A nanobody against Mycoplasmatota TsaB

The nanobody covers a patch of loops and neighbouring helices on TsaB, the dimerization subunit of the tRNA threonylcarbamoyltransferase complex from Mycoplasmatota. All structures and binding effects here are computed and would need testing by experiment.

Target sequence: MRKLCLFIDTCLDKINLAIFDNEKEELYNYTSIEINKNLVDIVVERIDDFLKQSKVKKKAIKKLYITVGPGSFSGVRVGTNIAKTWKTVDPSVEVYTISTLKIQVPYGDGISCLDAKSNKQFVSIYRGNVGNIKIVDHEEYENMCKKNTDLSLFKNFANVDIFENLINNISNFELTEIEDIKPIYLKDPL

Starting nanobody: QVQLVESGGGLVQAGGSLRLSCVVSGSISDIAAMGWYRQAPGKQRELVAAIFRGDRTYYVDSVKGRFTISKDNAKKTVYLQMNSLKPEDTADYFCNLEEKGPPYRSVWGQGTQVTVSS

Predicted starting complex, target first:
């Protein structure tokens, strides 16, 4: 029987879903779904539709791979809540987590950046697969880039394929116990 | 212990072609990816192309359709075929290898200069 994994990203501007084999490093199906209504209202239905279209039963999914942020405030909560609920209903499910900044880097080291509110950026510098997520203003961001010209820059998922990056980052996900499945917030909710 | 040696750079006219080679020496058992980066003076280093286990490839948009990455496992070599070269492709080109961790180890070559004249 295939070992089926489900990838869920709700932290960005679309719902990104994929079914893949983590041992063979093979994508079976994937989709990006526009968020044109409240994410909370649509996400479960869109996941169910994707599984149906892929001819995959929910019970066949034993491994969840999720992004935990940073990203939109509602998006980071939705993804983590889906994974927690799924693992509560089926404790045999394993949950693997990664930051949006880490998965943006397709290969090797890099500067990873996502726009945040108030003209700020979420930034992490990855060297040797190690990074530290900060929220910075534009001047700080430019200084980080100038100090690290030997690193490639990845910003806002421009010119990267999140599903190829998923496959290339399988080993960079962290197996996460239910009490540790937490969104990455770098901005207080209002 | 593990070394990467690039070759094949040089001066070429716009519209021309070059083939870069990167030879891996030393013992490495679990390669996650190999890739080509480029860097012009004063510019950020840019991932150009990568080849992963299972022979999946990645290309930055600016080189899609013009560049092809490939490998020869018997020769422990990765190649970058560069066609339809443009002056903006002028840079130092570096080979990179990422070990599948842990430990995650990144190995770099010394670089080979590509100059595209108009």

Numbering runs sequentially along each chain, without an antibody scheme. At the start, residues from all three CDRs and the framework surround target Y107, while framework Q39, Q44 and R45 hydrogen-bond to the target backbone between N148 and S152. Every edit is on the binder, and each variant is compared with the reference, the best design so far.

1. Y104W renders the binder less potent in the prediction. The CDR3 tyrosine rests against target N129, whereas the tryptophan variant has no reliable placement, so contacts cannot explain the loss.

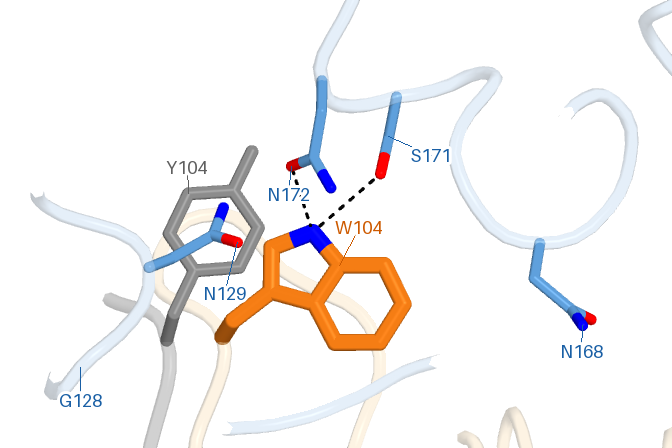
Y104W near target G128 and N129, with the old side chain gray, the new one orange and target residues blue. The close-ups each come from a single predicted structure, whose polar contacts are dashed; the text follows the consensus of the predictions, so the two can differ.

2. When E99D+Y104E is introduced, predicted binding improves, making this the reference. In CDR3, E104 hydrogen-bonds to target N129, a polar partner the tyrosine only leaned on, while position 99 has no steady contact either way. Binder K100 gains a hydrogen bond to target N172 and binder Y58 reaches target E164, though binder Q44 leaves target L151. The new bonds plausibly help, but neither edit is isolated.

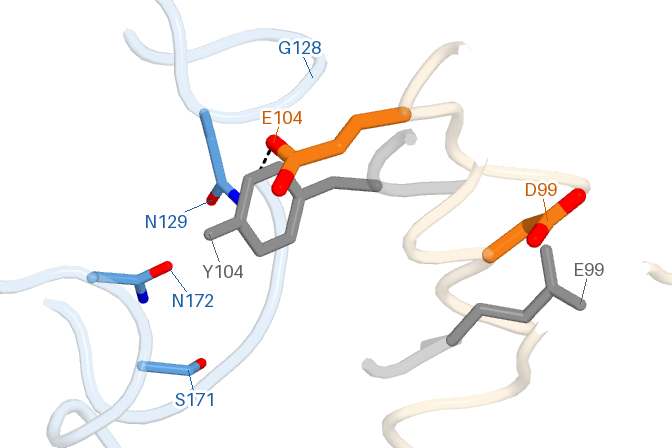
E99D+Y104E with target G128, N129, S171 and N172.

3. With A50G applied, binding is expected to fall sharply. The CDR2 alanine lies against target Y107, and with glycine the complex is uncertain. The methyl group probably supplies a snug nonpolar contact with the ring.

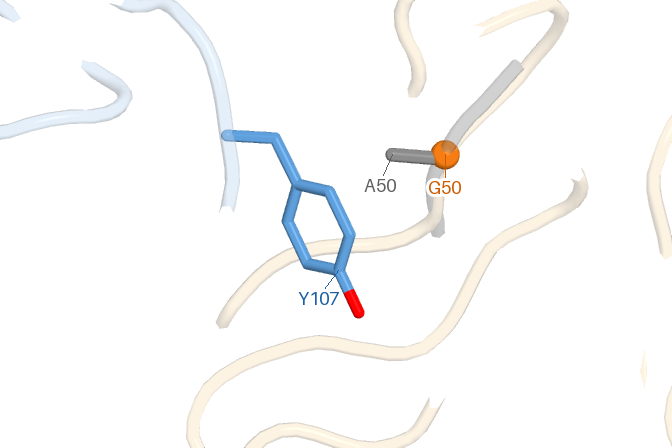
A50G laid onto the earlier pose, beside target Y107.

4. As for F52Y+N96A, the variant is predicted to bind far more loosely, with no dependable pose. F52 in CDR2 contacts target Y107 and N168, and N96 in CDR3 both touches and hydrogen-bonds to Y107. An added hydroxyl might crowd the first site, and alanine removes the amide from the second; either could be responsible.

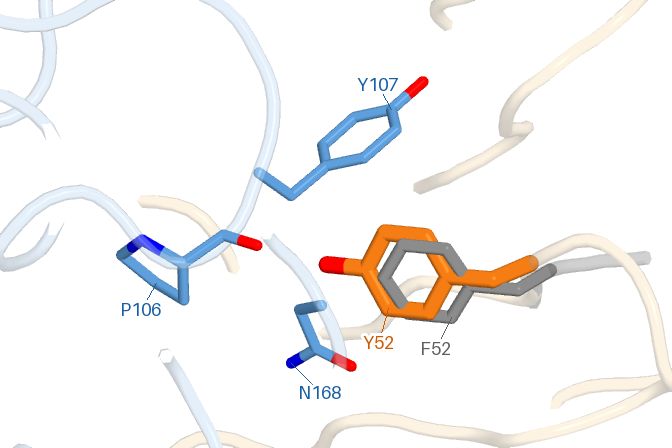
F52Y laid onto the earlier pose, with target P106, Y107 and N168.

5. K100P+E104Y makes the binder much less potent by prediction. The original CDR3 residues hydrogen-bond to target N172 and N129 respectively, and the variant cannot be placed with confidence. Since the starting design accommodates Y104, suspicion falls on proline, which removes an amine and constrains the loop, though it is not tested alone.

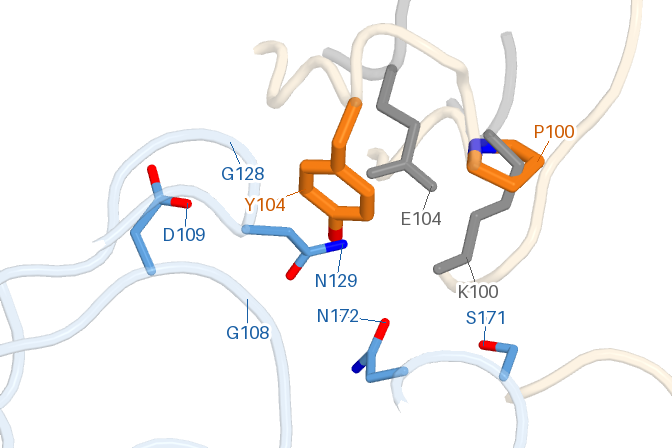
K100P+E104Y laid onto the earlier pose, near target N129 and N172.

6. When G54K enters the reference, modelled binding improves, and the edit is kept. The CDR2 glycine has no steady partner, but lysine reaches target E25, while binder A33 loses its backbone hydrogen bond to target Y107. A long, positive side chain plausibly suits this acidic edge, although no salt bridge from it appears.

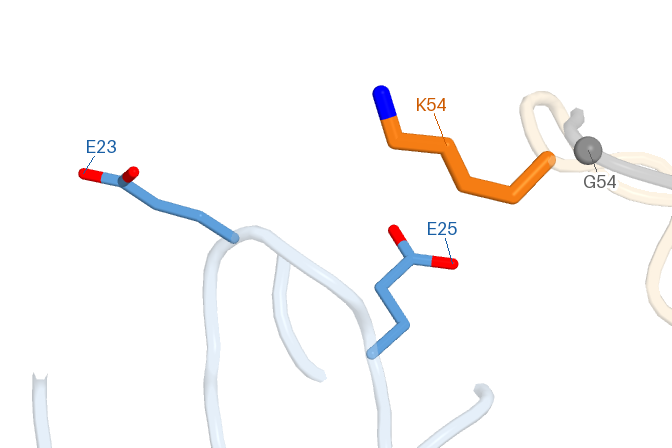
G54K with target E23 and E25.

7. With M34I, predicted binding is greatly reduced. Both side chains at this CDR1 position merely graze target Y107. Elsewhere, binder L47 gains target P106, but binder Q44 and K54 lose their contacts with target L153 and E25. The branched residue may disturb the nanobody's own packing; its direct contacts do not explain so large a loss.

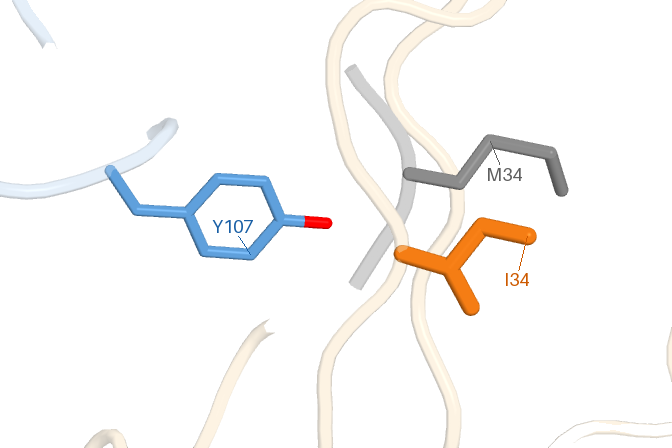
M34I beside target Y107.

8. The R56K+T57S variant is computed to bind far more loosely, and its pose is unresolved. In CDR2, R56 forms a salt bridge with target E25 and hydrogen-bonds to target N168 and the I167 backbone, while T57 only brushes target E164. Lysine keeps the charge but lacks the broad guanidinium group that can serve several partners, making it the likelier culprit.

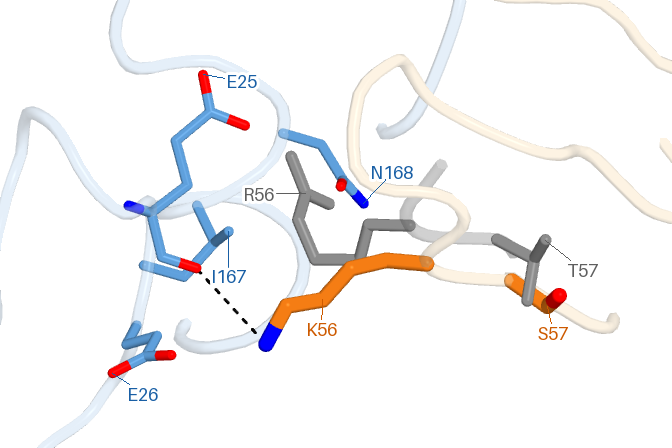
R56K+T57S with target E25, I167 and N168.

9. N96G+S106Y leaves the binder far less potent in the model, with no trustworthy pose. Glycine strips away the side chain that meets target Y107, and a bulky ring replaces the CDR3 serine that hydrogen-bonds to target D109. Their effects cannot be separated.

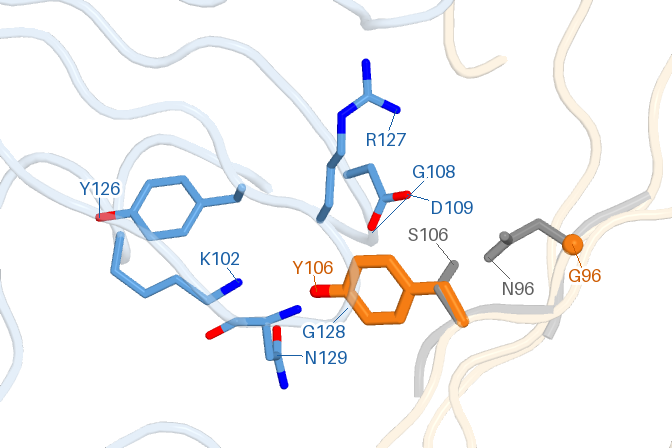
N96G+S106Y laid onto the earlier pose, near target G108 and D109.

10. When Y58N+N96Y is introduced, predicted binding weakens severely and no clear complex emerges. Y58 in CDR2 lies against target P106 and E164, and asparagine offers less surface there. A tyrosine at 96 may also be too large for the space beside target Y107.

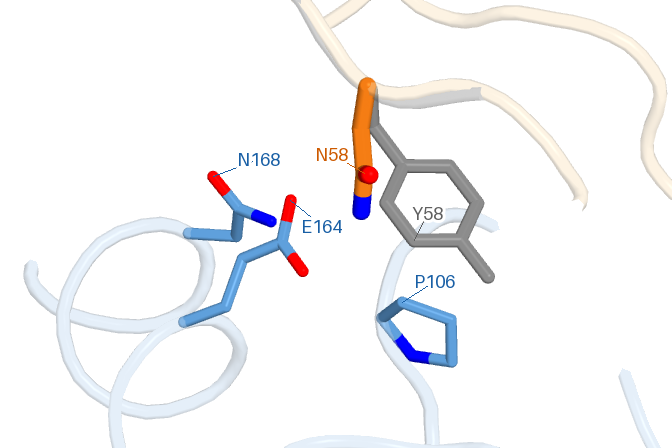
Y58N laid onto the earlier pose, with target P106, E164 and N168.

11. With N96T applied, binding is expected to weaken. Threonine preserves the hydrogen bonds to target Y107 but loses the close packing against it. Binder L47 gains target F154, while binder Q44 and Y58 lose target L153 and E164. This suggests that asparagine's shape matters as well as its polarity.

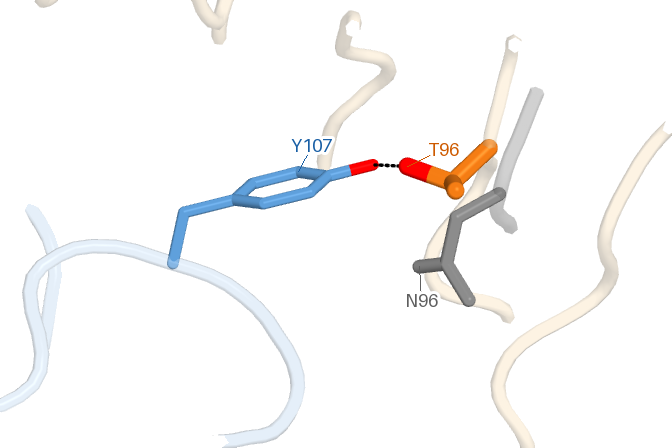
N96T beside target Y107.

12. For A50I+L97Y, the prediction is much looser binding, without a settled pose. A50 sits directly against target Y107, which L97 in CDR3 scarcely reaches. Together with the glycine result, this hints that position 50 is sized for a methyl group, though the new tyrosine could also be at fault.

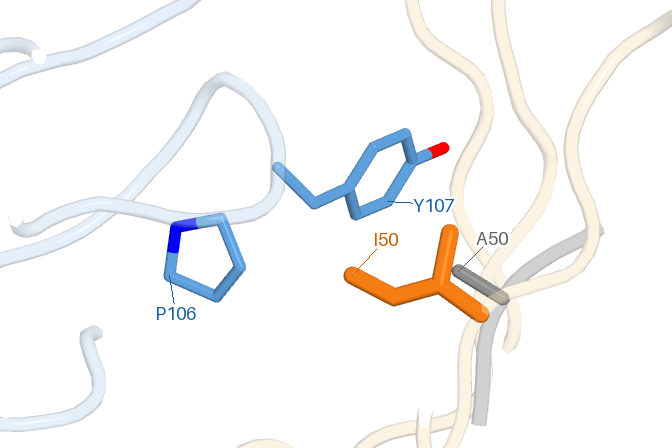
A50I with target P106 and Y107.

13. M34K+R56K renders the binder far less potent by computation, and its placement is doubtful. Arginine's network with target E25, I167 and N168 is again at stake. M34 hardly meets target Y107 and usually points into a nanobody's core, where a charge would be costly.

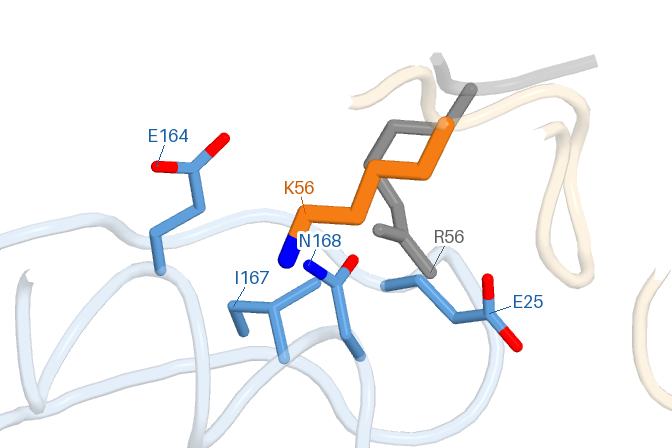
R56K laid onto the earlier pose, with target E25, I167 and N168.

14. When A33G+E104W is introduced, predicted binding improves greatly, giving a new reference. W104 lies against target G128 and N129, which the glutamate by now only skims. In CDR1, G33 trades alanine's packing against target Y107 for a backbone hydrogen bond, and M34 gains one too. Binder K54 bonds to the backbone of target E23. Lost are binder Y58's contact with target E164, binder N96's backbone bond to Y107 and binder K100's bond to target N172. Glycine may let CDR1 settle closer while the indole covers the target loop. Tryptophan fared worse in the first variant, so its value may depend on context, and neither edit earns sole credit.

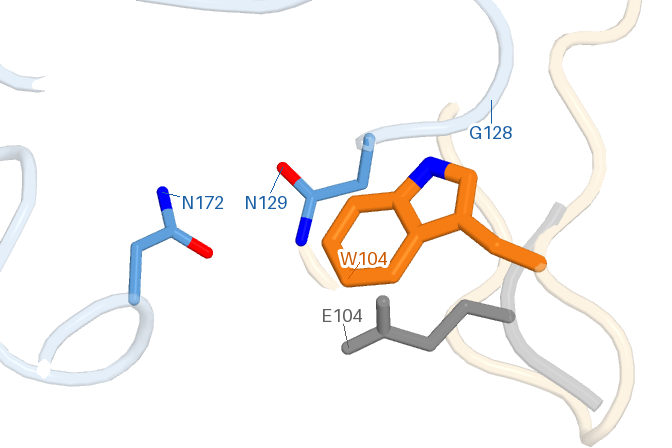
E104W with target G128, N129 and N172.

15. With T57R+Y58L, modelled binding is reduced. Arginine at 57 remains as marginal to target E164 as threonine, and leucine still meets target P106, while binder Q44 loses target L153. A flat ring may suit the proline better, but the contacts say little about the cause.

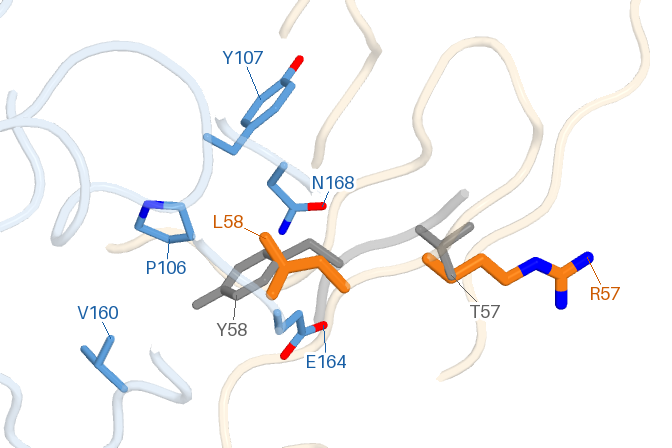
T57R+Y58L with target P106, Y107 and E164.

16. The R56S+N96Y variant is predicted to bind far more loosely, with no credible pose. Serine is uncharged and probably too short to span target E25, I167 and N168, and tyrosine again replaces the compact amide beside target Y107. Either could account for the loss.

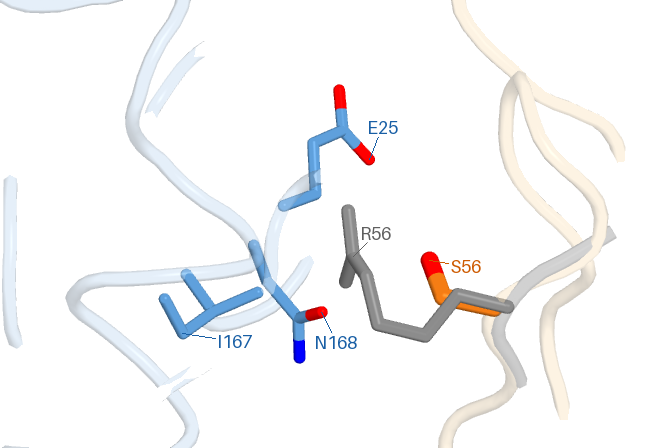
R56S laid onto the earlier pose, with target E25, I167 and N168.

The best design is variant 14, carrying A33G+G54K+E99D+Y104W relative to the start. It is predicted to bind far better than the starting nanobody, with a confidently modelled interface.

Final nanobody: QVQLVESGGGLVQAGGSLRLSCVVSGSISDIAGMGWYRQAPGKQRELVAAIFRKDRTYYVDSVKGRFTISKDNAKKTVYLQMNSLKPEDTADYFCNLEDKGPPWRSVWGQGTQVTVSS

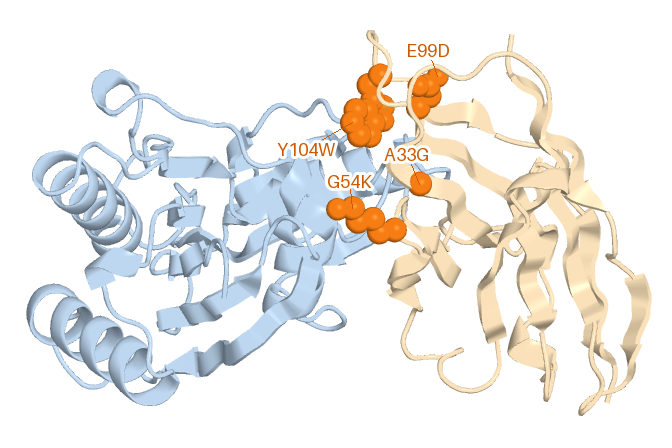
The final complex, with the target pale blue, the binder pale orange and side chains that differ from the start as orange spheres.

The predictions favor a close enclosure of target Y107: binder backbone at 33 to 35, a small alanine at 50, an amide at 96, and Y37, L47 and F52 around it. At the acidic edge by target E25, they favor lysine at binder position 54 and arginine at 56, the latter also reaching target I167 and N168. Binder Y58 covers target P106, binder S106 bonds to target D109, and W104, in the company of G33, covers target G128 and N129. Framework Q39, Q44 and R45 hold the target backbone around T149 and S152, though no edit tests them. The predictions argue against resizing 50 or 96, replacing M34, or shortening R56 even to lysine, bearing in mind that much of this evidence comes from paired edits.